# Fitting a nanobody to a nuclease-like protein

How does a binder hold a surface where charged side chains, nonpolar patches and exposed backbone lie close together? Each calls for different chemistry, and any polar group stripped of water needs a new partner. That is the problem posed by this site on a nuclease-like protein from Hyphomicrobiales, whose sequence here may represent only one domain.

The target sequence is: MILAAFLALLLATPAAAQERIHALDGDTIAVGRERIRIIGLDAPETFDARCPAEKRLGDRATAAMRQMVAQGVSIERAGAKDRYRRTLARVHFRGRDVADIMIERGLAMPYDCLAGYCPRRIDWCAKLGG

The starting binder, a 116-residue nanobody, is: EVQLVESGGGLVQAGGSLRLSCAASGSISSIGIRGWYRQAPGKQRVVVASIFGDGSTYYSNSVKGRFTISRDNAKNTVYLQMNSLKPEDTAVYYCWLFSGDGQDYWGQGTQVTVSS

Structure prediction before any mutation:
Amino acid sequence: MILAAFLALLLATPAAAQERIHALDGDTIAVGRERIRIIGLDAPETFDARCPAEKRLGDRATAAMRQMVAQGVSIERAGAKDRYRRTLARVHFRGRDVADIMIERGLAMPYDCLAGYCPRRIDWCAKLGG
Amino acid sequence: EVQLVESGGGLVQAGGSLRLSCAASGSISSIGIRGWYRQAPGKQRVVVASIFGDGSTYYSNSVKGRFTISRDNAKNTVYLQMNSLKPEDTAVYYCWLFSGDGQDYWGQGTQVTVSS
């Protein structure tokens, strides 16, 4: 009588436990169908850039966000959405606020709403002289 | 071809001052950002200060109130006045120019060492 040892396949579920996170641009990420606007920064546009300097800086900002997201981030949702129905959240990379990292790298500027007041978004083309 | 040449680095005691200069040679069609980055040993290169094409400035929180960036467009030169220097300001300082065409230019770096 040959005992067939059933190899119990350990179904690894680590990928099933993690929703896919994608960088959409330098200040926006997606978690599945949820779009998240990252609090604390304003990054140059990439797809909606209005001048060459904005597009190139925006592409670099997007690439940097993509690299951090690929290595793993944690998301602290604020419990509110913006006018475009994006979830407002802080995002952390290895214990650091991603907004701070992006600003230190010269890929974004600080953008904070204080007591419900939000400043005007940066006109990147005017700021870059273009 | 554009080259950036930094000067003004060196050794200084804590509380002291230094002024860095960065002269651009060659012709640049448009300037989007000029700035200074620094890299301490074993750390990433990070922004210290920037001056944008519109003349507005940015300072990292660690240097705000102590450092001043300025420019002389006639000389194609950007300056970093560094006051109240601390040992944690010790790093290689790099001049950076980002053109309106999206081209990067970097200087070779100048060492700043602040002794306690």
């Amino acid at each position: 009588m040959i005992l067939a040892a059933f190899l119990a396949l350990l179904l690894a579920t680590p990928a099933a436990a993690q929703e896919r996170i994608h960088a959409l641009d330098g200040d926006t990420i997606a978690v599945g169908r949820e779009r998240i606007r990252i609090i604390g920064l304003d990054a140059p546009e990439t797809f909606d850039a209005r001048c060459p300097a904005e597009k190139r800086l925006g592409d670099r900002a997007t690439a940097a966000m993509r690299q951090m997201v690929a290595q793993g981030v944690s998301i602290e949702r604020a419990g509110a959405k913006d006018r475009y129905r994006r979830t407002l959240a802080r995002v952390h990379f290895r214990g650091r606020d991603v907004a701070d990292i992006m600003i230190e790298r010269g890929l974004a500027m600080p953008y904070d709403c204080l007591a419900g007041y939000c400043p005007r978004r940066i006109d990147w083309c005017a700021k870059l002289g273009g | 071809e554009v080259q950036l040449v930094e000067s003004g680095g060196g050794l200084v005691q804590a509380g002291g001052s230094l002024r860095l200069s960065c002269a651009a040679s060659g012709s640049i069609s448009s300037i989007g950002i000029r700035g200074w980055y620094r890299q301490a040993p074993g750390k990433q290169r990070v922004v210290v200060a920037s001056i944008f094409g519109d003349g507005s400035t940015y300072y990292s929180n660690s240097v705000k109130g102590r450092f001043t960036i300025s420019r002389d467009n006639a000389k194609n030169t950007v300056y970093l006045q560094m006051n109240s220097l601390k040992p944690e300001d010790t790093a290689v300082y790099y001049c950076w120019l980002f053109s309106g065409d999206g081209q990067d230019y970097w200087g070779q770096g100048t060492q700043v060492t602040v002794s306690s």

All structures and binding effects described here are computed, and none has been measured. Residues are numbered sequentially along each chain, without an antibody numbering scheme.

The site spans a target helix carrying Ala53, Arg56, Leu57 and Arg60, a helix and loop from Ile103 to Pro110, and the tail from Ala126 onward. The nanobody meets it with its framework and its three binding loops, CDR1, CDR2 and CDR3. Each round makes one change to the running best, beginning with the starting design.

## Round 1: D104Q

Is the D104Q variant better, worse or tied? It is predicted to be much worse.

Binder Asp104, in CDR3, forms a salt bridge with target Arg60. Glutamine is longer and neutral, so it can hydrogen-bond but cannot balance arginine's charge. The variant has no reliable modelled placement on the target, which suggests that the charge pairing matters.

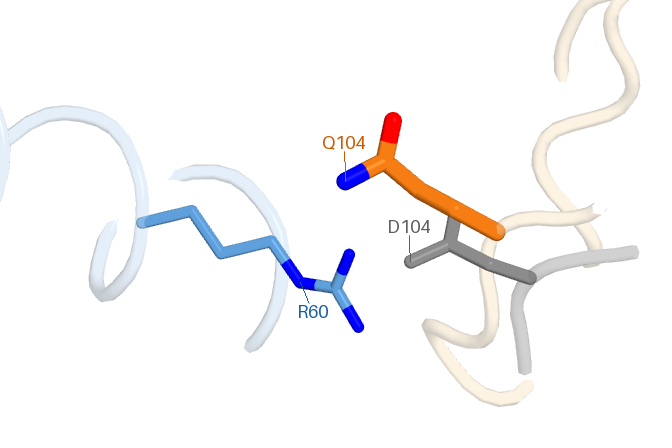
D104Q is shown beside target Arg60, with the old side chain gray, the new one orange and target residues blue. The close-ups each come from a single predicted structure, whose polar contacts are dashed; some don't hold up in repeat predictions, and the text doesn't count them.

## Round 2: D54W

How would D54W change the binder's engagement with the target? Predicted engagement weakens greatly.

Binder Asp54, in CDR2, rests against target Lys127, and their backbones share a hydrogen bond. Tryptophan puts a large, neutral ring system in place of a small acid near that positive residue. Either bulk or lost charge could be responsible, but the modelled complex is too uncertain to tell.

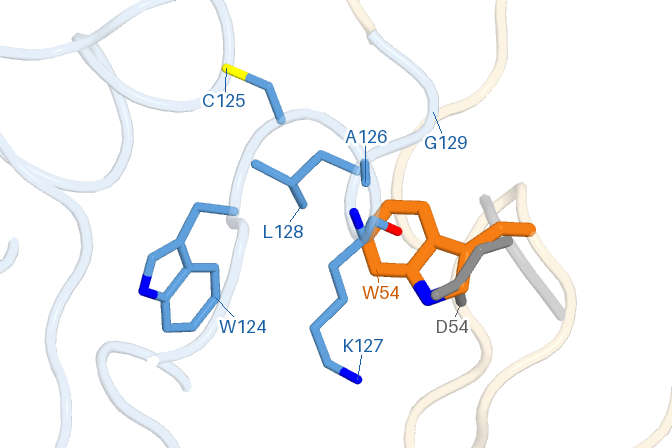
The D54W variant is laid onto the earlier design's pose, near target residues Trp124 to Gly129.

## Round 3: F52W

Would the F52W variant lose its grip? Yes, its predicted grip loosens sharply.

Binder Phe52, in CDR2, lies against target Met109 and Lys127, both of which offer nonpolar chains to a flat ring. Tryptophan stays aromatic but is wider and adds a polar NH. No dependable bound arrangement emerges, perhaps because this spot demands a particular shape.

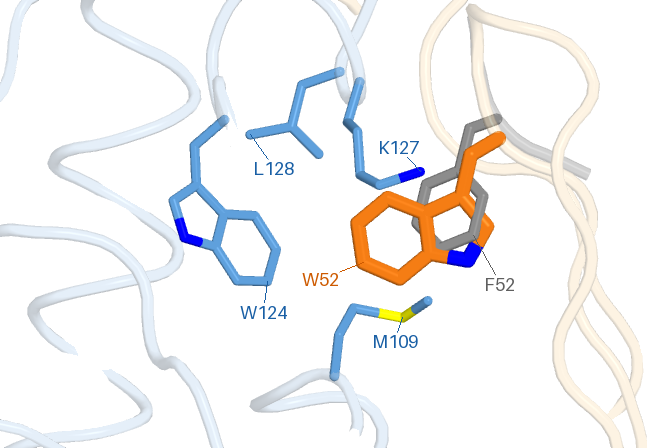
F52W is shown with target Met109, Trp124, Lys127 and Leu128.

## Round 4: F98L

Is the F98L variant likely to gain or lose affinity? It is expected to lose a great deal.

Binder Phe98, in CDR3, covers Ala53 and Leu57 on the target helix. Leucine is also hydrophobic, but it is shorter and lacks a flat face, so it may cover that patch poorly. Its own contacts cannot be trusted in so uncertain a model.

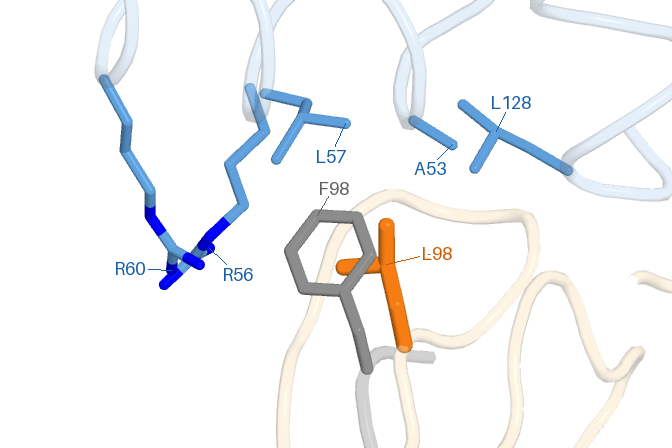
F98L is shown with target Ala53, Arg56, Leu57, Arg60 and Leu128.

## Round 5: S56R

Is it true that S56R would impair recognition of the target? True, predicted recognition suffers severely.

Binder Ser56, in CDR2, hydrogen-bonds to target Lys127. Arginine is much longer, brings a like charge toward the lysine and cannot accept a hydrogen bond with its side chain. The variant finds no convincing placement, plausibly because it cannot stand in for the compact hydroxyl.

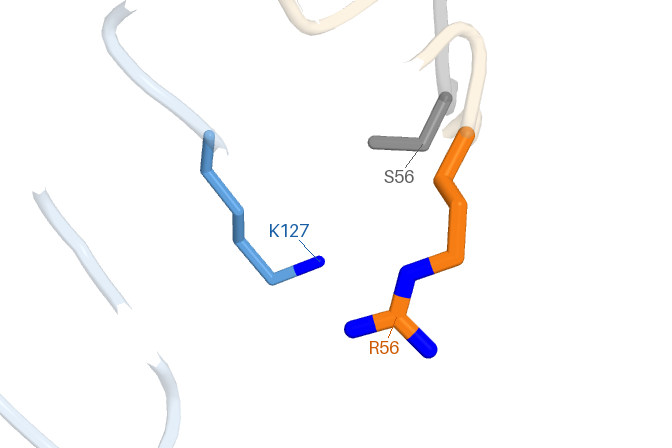
S56R is shown beside target Lys127.

## Round 6: G32P

Imagine the running best with only G32P added: how would its affinity compare? Computed affinity is far lower.

Binder Gly32, in CDR1, only grazes target Lys127 and Leu128, so its contacts do not explain the large loss. Proline restricts the backbone and removes its NH. It may distort the loop, where neighboring binder Ile33 meets target Leu128, though the variant's structure is too doubtful to confirm this.

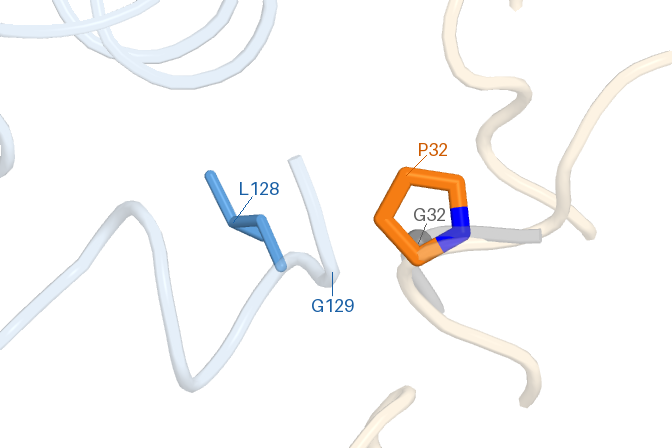
G32P is shown near target Leu128 and Gly129.

## Round 7: S56N

Does S56N come out better, worse or tied? The prediction is far worse.

Asparagine is neutral and could in principle inherit binder Ser56's hydrogen bond to target Lys127, yet it gives no trustworthy complex. Charge repulsion therefore cannot explain both results at this position. Serine's small size and the exact placement of its hydroxyl are likelier requirements.

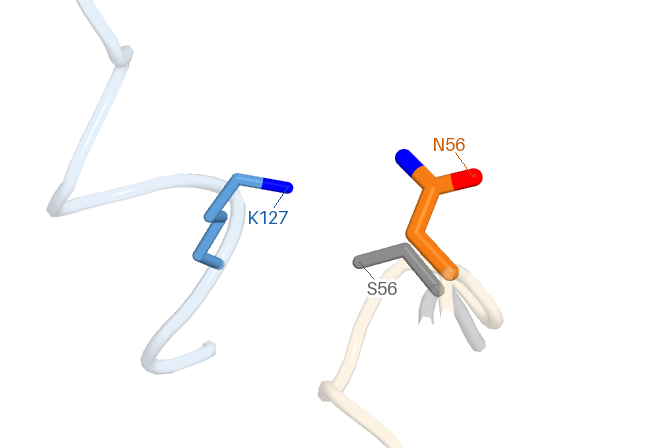
S56N is shown next to target Lys127.

## Round 8: Y58F

What does Y58F do to engagement with the target? It strengthens predicted engagement.

Binder Tyr58, in CDR2, sits against target Ile103, Met109 and Pro110, and phenylalanine keeps those partners. The tyrosine hydroxyl makes no modelled hydrogen bond to the target, so removing it may spare the cost of placing a polar group on a nonpolar patch. Binder Phe52 loses contact with target Met109, but the variant still becomes the running best.

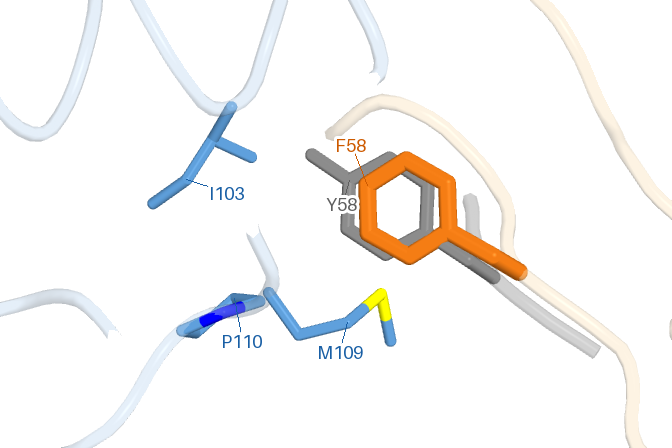
Y58F is shown with target Ile103, Met109 and Pro110.

## Round 9: D104Q

With Phe58 in the binder, would D104Q loosen its grip? Yes, the modelled grip is much looser.

In the running best, binder Asp104 forms salt bridges with both Arg56 and Arg60 of the target. A neutral amide can replace neither, and the complex again becomes unreliable. The gain at position 58 does not appear to make this charge dispensable.

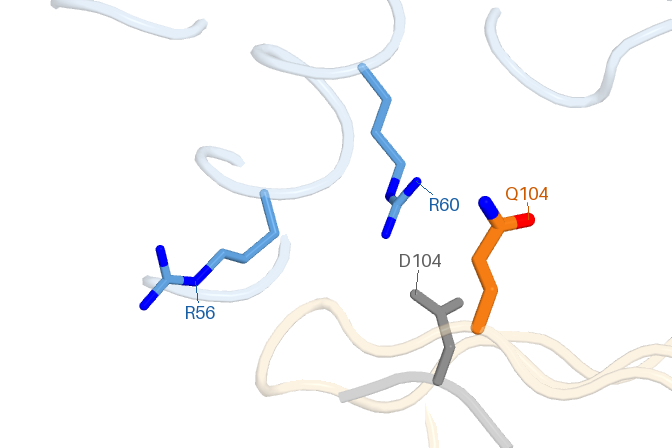
D104Q is shown with target Arg56 and Arg60.

## Round 10: D54W

Is D54W likely to gain or lose affinity now that the binder carries Phe58? A large loss is predicted.

Binder Asp54 still lies against target Lys127 and shares a backbone hydrogen bond with it. Tryptophan once more leaves the binder without a credible placement, so the apparent preference for a small acid survives the nearby change.

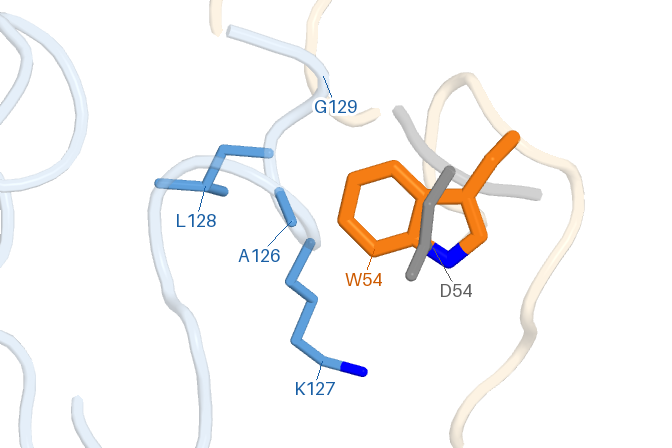
The D54W variant is laid onto the earlier design's pose, beside target residues Ala126 to Gly129.

## Round 11: D104Y

Would it be true to say that D104Y impairs recognition? Yes, predicted recognition is badly impaired.

Tyrosine gives up binder Asp104's salt bridges to target Arg56 and Arg60. An aromatic ring can stack against arginine, but no dependable complex of that kind appears. Like glutamine, tyrosine is both neutral and larger than aspartate, so charge and size remain entangled.

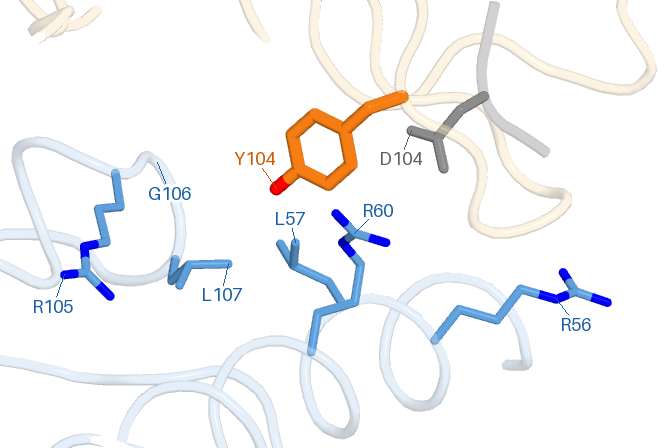
D104Y is shown with target Arg56, Leu57, Arg60 and residues Arg105 to Leu107.

## Round 12: G53S

If the running best carried G53S, how would its affinity compare? Predicted affinity is roughly unchanged.

Binder Gly53, in CDR2, makes a backbone-to-backbone hydrogen bond with target Lys127. Serine keeps it and adds hydrogen bonds to the backbone of target Ala126, Lys127 and Gly129. Binder Phe52 regains target Met109, while binder Asp54 loses its backbone bond to target Lys127. That loss and the cost of displacing water may cancel the gains. The running best keeps glycine.

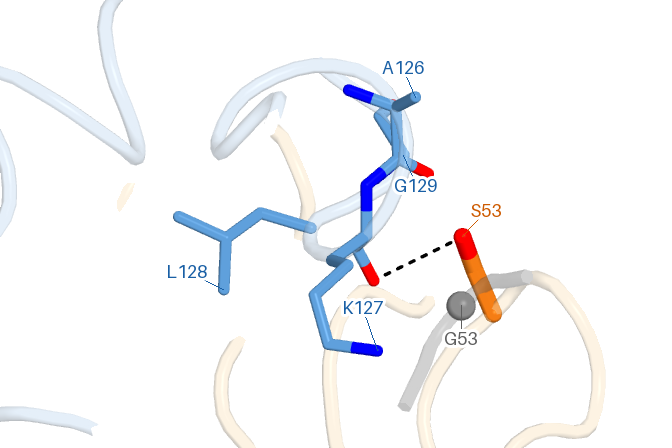
G53S is shown with target Ala126, Lys127, Leu128 and Gly129.

## Round 13: F52L

Should F52L be rated better, worse or a tie? It is computed to be much worse.

In the running best, binder Phe52 leans on target Lys127. Leucine remains nonpolar but gives up the ring, and its placement on the target is uncertain. With both a smaller and a larger replacement faring poorly, phenylalanine's particular size and shape seem to matter.

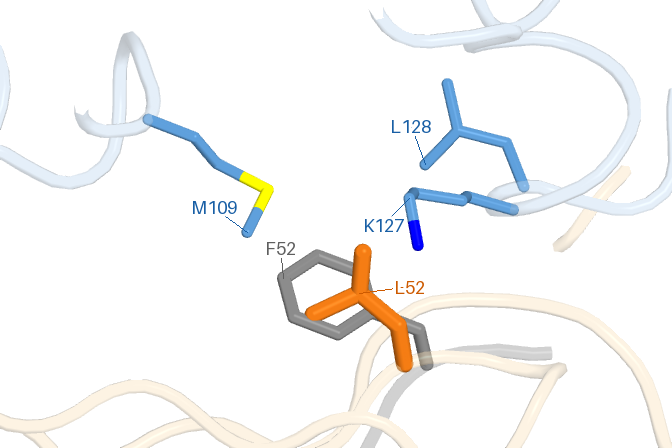
F52L is shown with target Met109, Lys127 and Leu128.

## Round 14: G100S

How does G100S affect engagement with the target? Modelled engagement grows stronger.

Binder Gly100, in CDR3, only brushes target Pro52 and Ala53. Serine keeps that light contact and extends it to target Leu128 and Gly129. Elsewhere, binder Phe52 regains target Met109, and binder Tyr37 loses its hydrogen bond to the backbone of target Arg105. These shifts do not clearly explain the gain, though serine may steady the loop. The running best now carries Y58F and G100S.

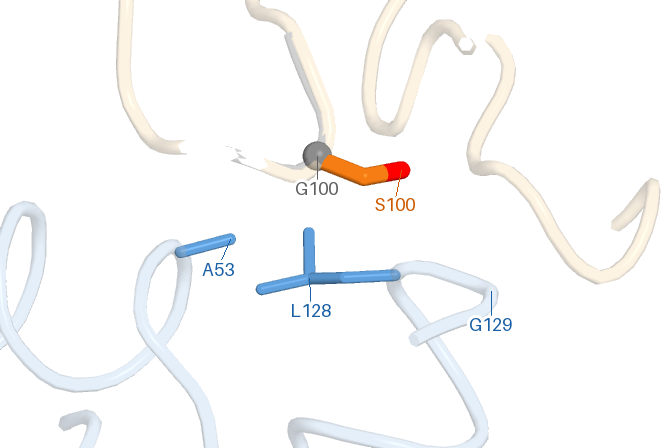
G100S is shown near target Ala53, Leu128 and Gly129.

## Round 15: D54G

Would the binder lose grip with D54G? Yes, its expected grip slackens greatly.

Glycine could in principle keep binder Asp54's backbone bond to target Lys127, but it has no side chain to rest on the lysine. No reliable complex results. Bulk alone thus cannot explain the losses at this position. Aspartate probably contributes through its charge, its fit or its support of the CDR2 turn.

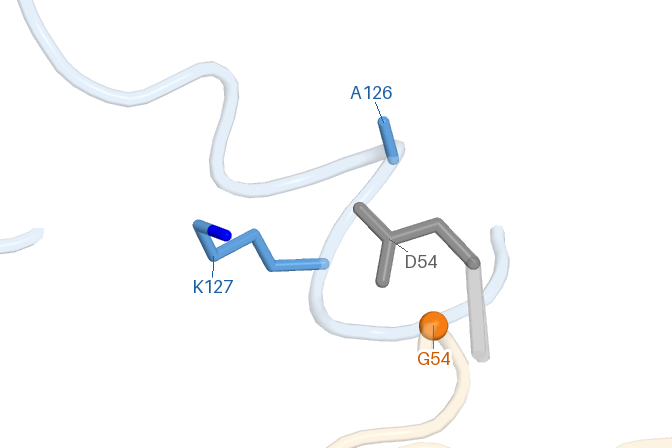
D54G is shown beside target Ala126 and Lys127.

## Round 16: D104N

Is affinity likely to rise or fall with D104N? It is predicted to fall steeply.

In the current running best, binder Asp104 forms a salt bridge with target Arg60. Asparagine nearly matches its size and shape but has no charge, and it too yields no convincing complex. This is the clearest evidence that negative charge is what all the tested replacements are missing.

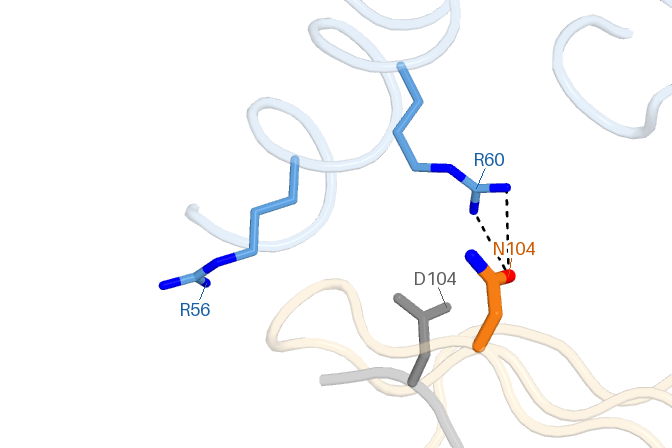
D104N is shown with target Arg56 and Arg60.

## Round 17: G53Y

Is it true that G53Y would impair recognition? No, predicted recognition improves.

Tyrosine keeps binder Gly53's backbone hydrogen bond with target Lys127 and lays its side chain against target Leu128 and Gly129. Binder Ser100 also settles against target Gly129. Serine's extra hydrogen bonds at position 53 brought only a tie in an earlier design, so covering the tail with a broad ring may be more useful. G53Y joins the running best.

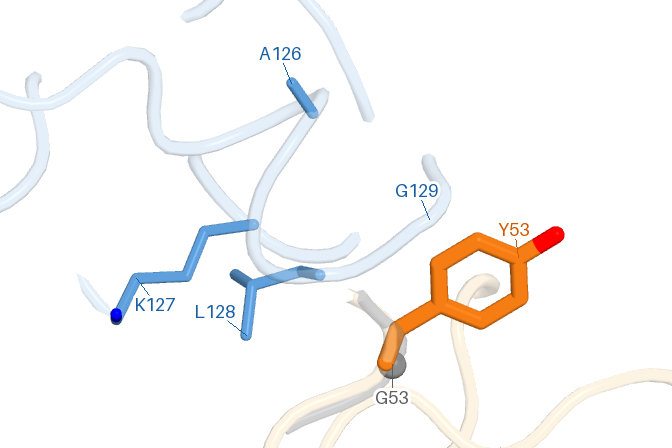
G53Y is shown with target Ala126, Lys127, Leu128 and Gly129.

## The resulting design

The overall best combines Y58F, G100S and G53Y. It is predicted to bind far better than the starting design, and its interface is modelled with confidence.

Its sequence is: EVQLVESGGGLVQAGGSLRLSCAASGSISSIGIRGWYRQAPGKQRVVVASIFYDGSTFYSNSVKGRFTISRDNAKNTVYLQMNSLKPEDTAVYYCWLFSSDGQDYWGQGTQVTVSS

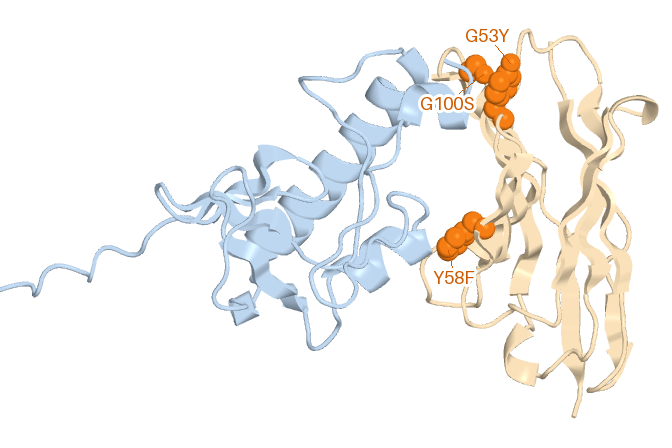
The whole final complex has the target in pale blue and the binder in pale orange, with changed side chains as orange spheres.

## What this target wants from a binder

Along the arginine-bearing helix, the predictions favor a negative charge at binder position 104, where aspartate pairs with target Arg56 and Arg60 in the final model. They also favor phenylalanine at binder position 98, covering target Ala53, Arg56 and Leu57.

Around target Lys127, they favor keeping binder Phe52, Asp54 and Ser56: a ring of the appropriate size, a small acid and a compact hydroxyl. The target's Ile103, Met109 and Pro110 patch suits a ring without a hydroxyl at binder position 58. Target Leu128 and Gly129 accommodate binder Tyr53, along with binder Ser100, which hydrogen-bonds to their backbone in the final model.

Binder Ile33 also contacts target Leu128, and the framework residues Gln44, Val46 and Val47 meet the target around Glu104 and Arg105. These binder positions are untested, so their preferences remain open.

The predictions argue against neutralizing binder Asp104, replacing Asp54 with tryptophan or glycine, enlarging Ser56, resizing Phe52, shrinking Phe98 or putting proline at position 32. They favor preserving those residues while matching nonpolar patches more closely and adding side chains where binder glycines 53 and 100 leave room.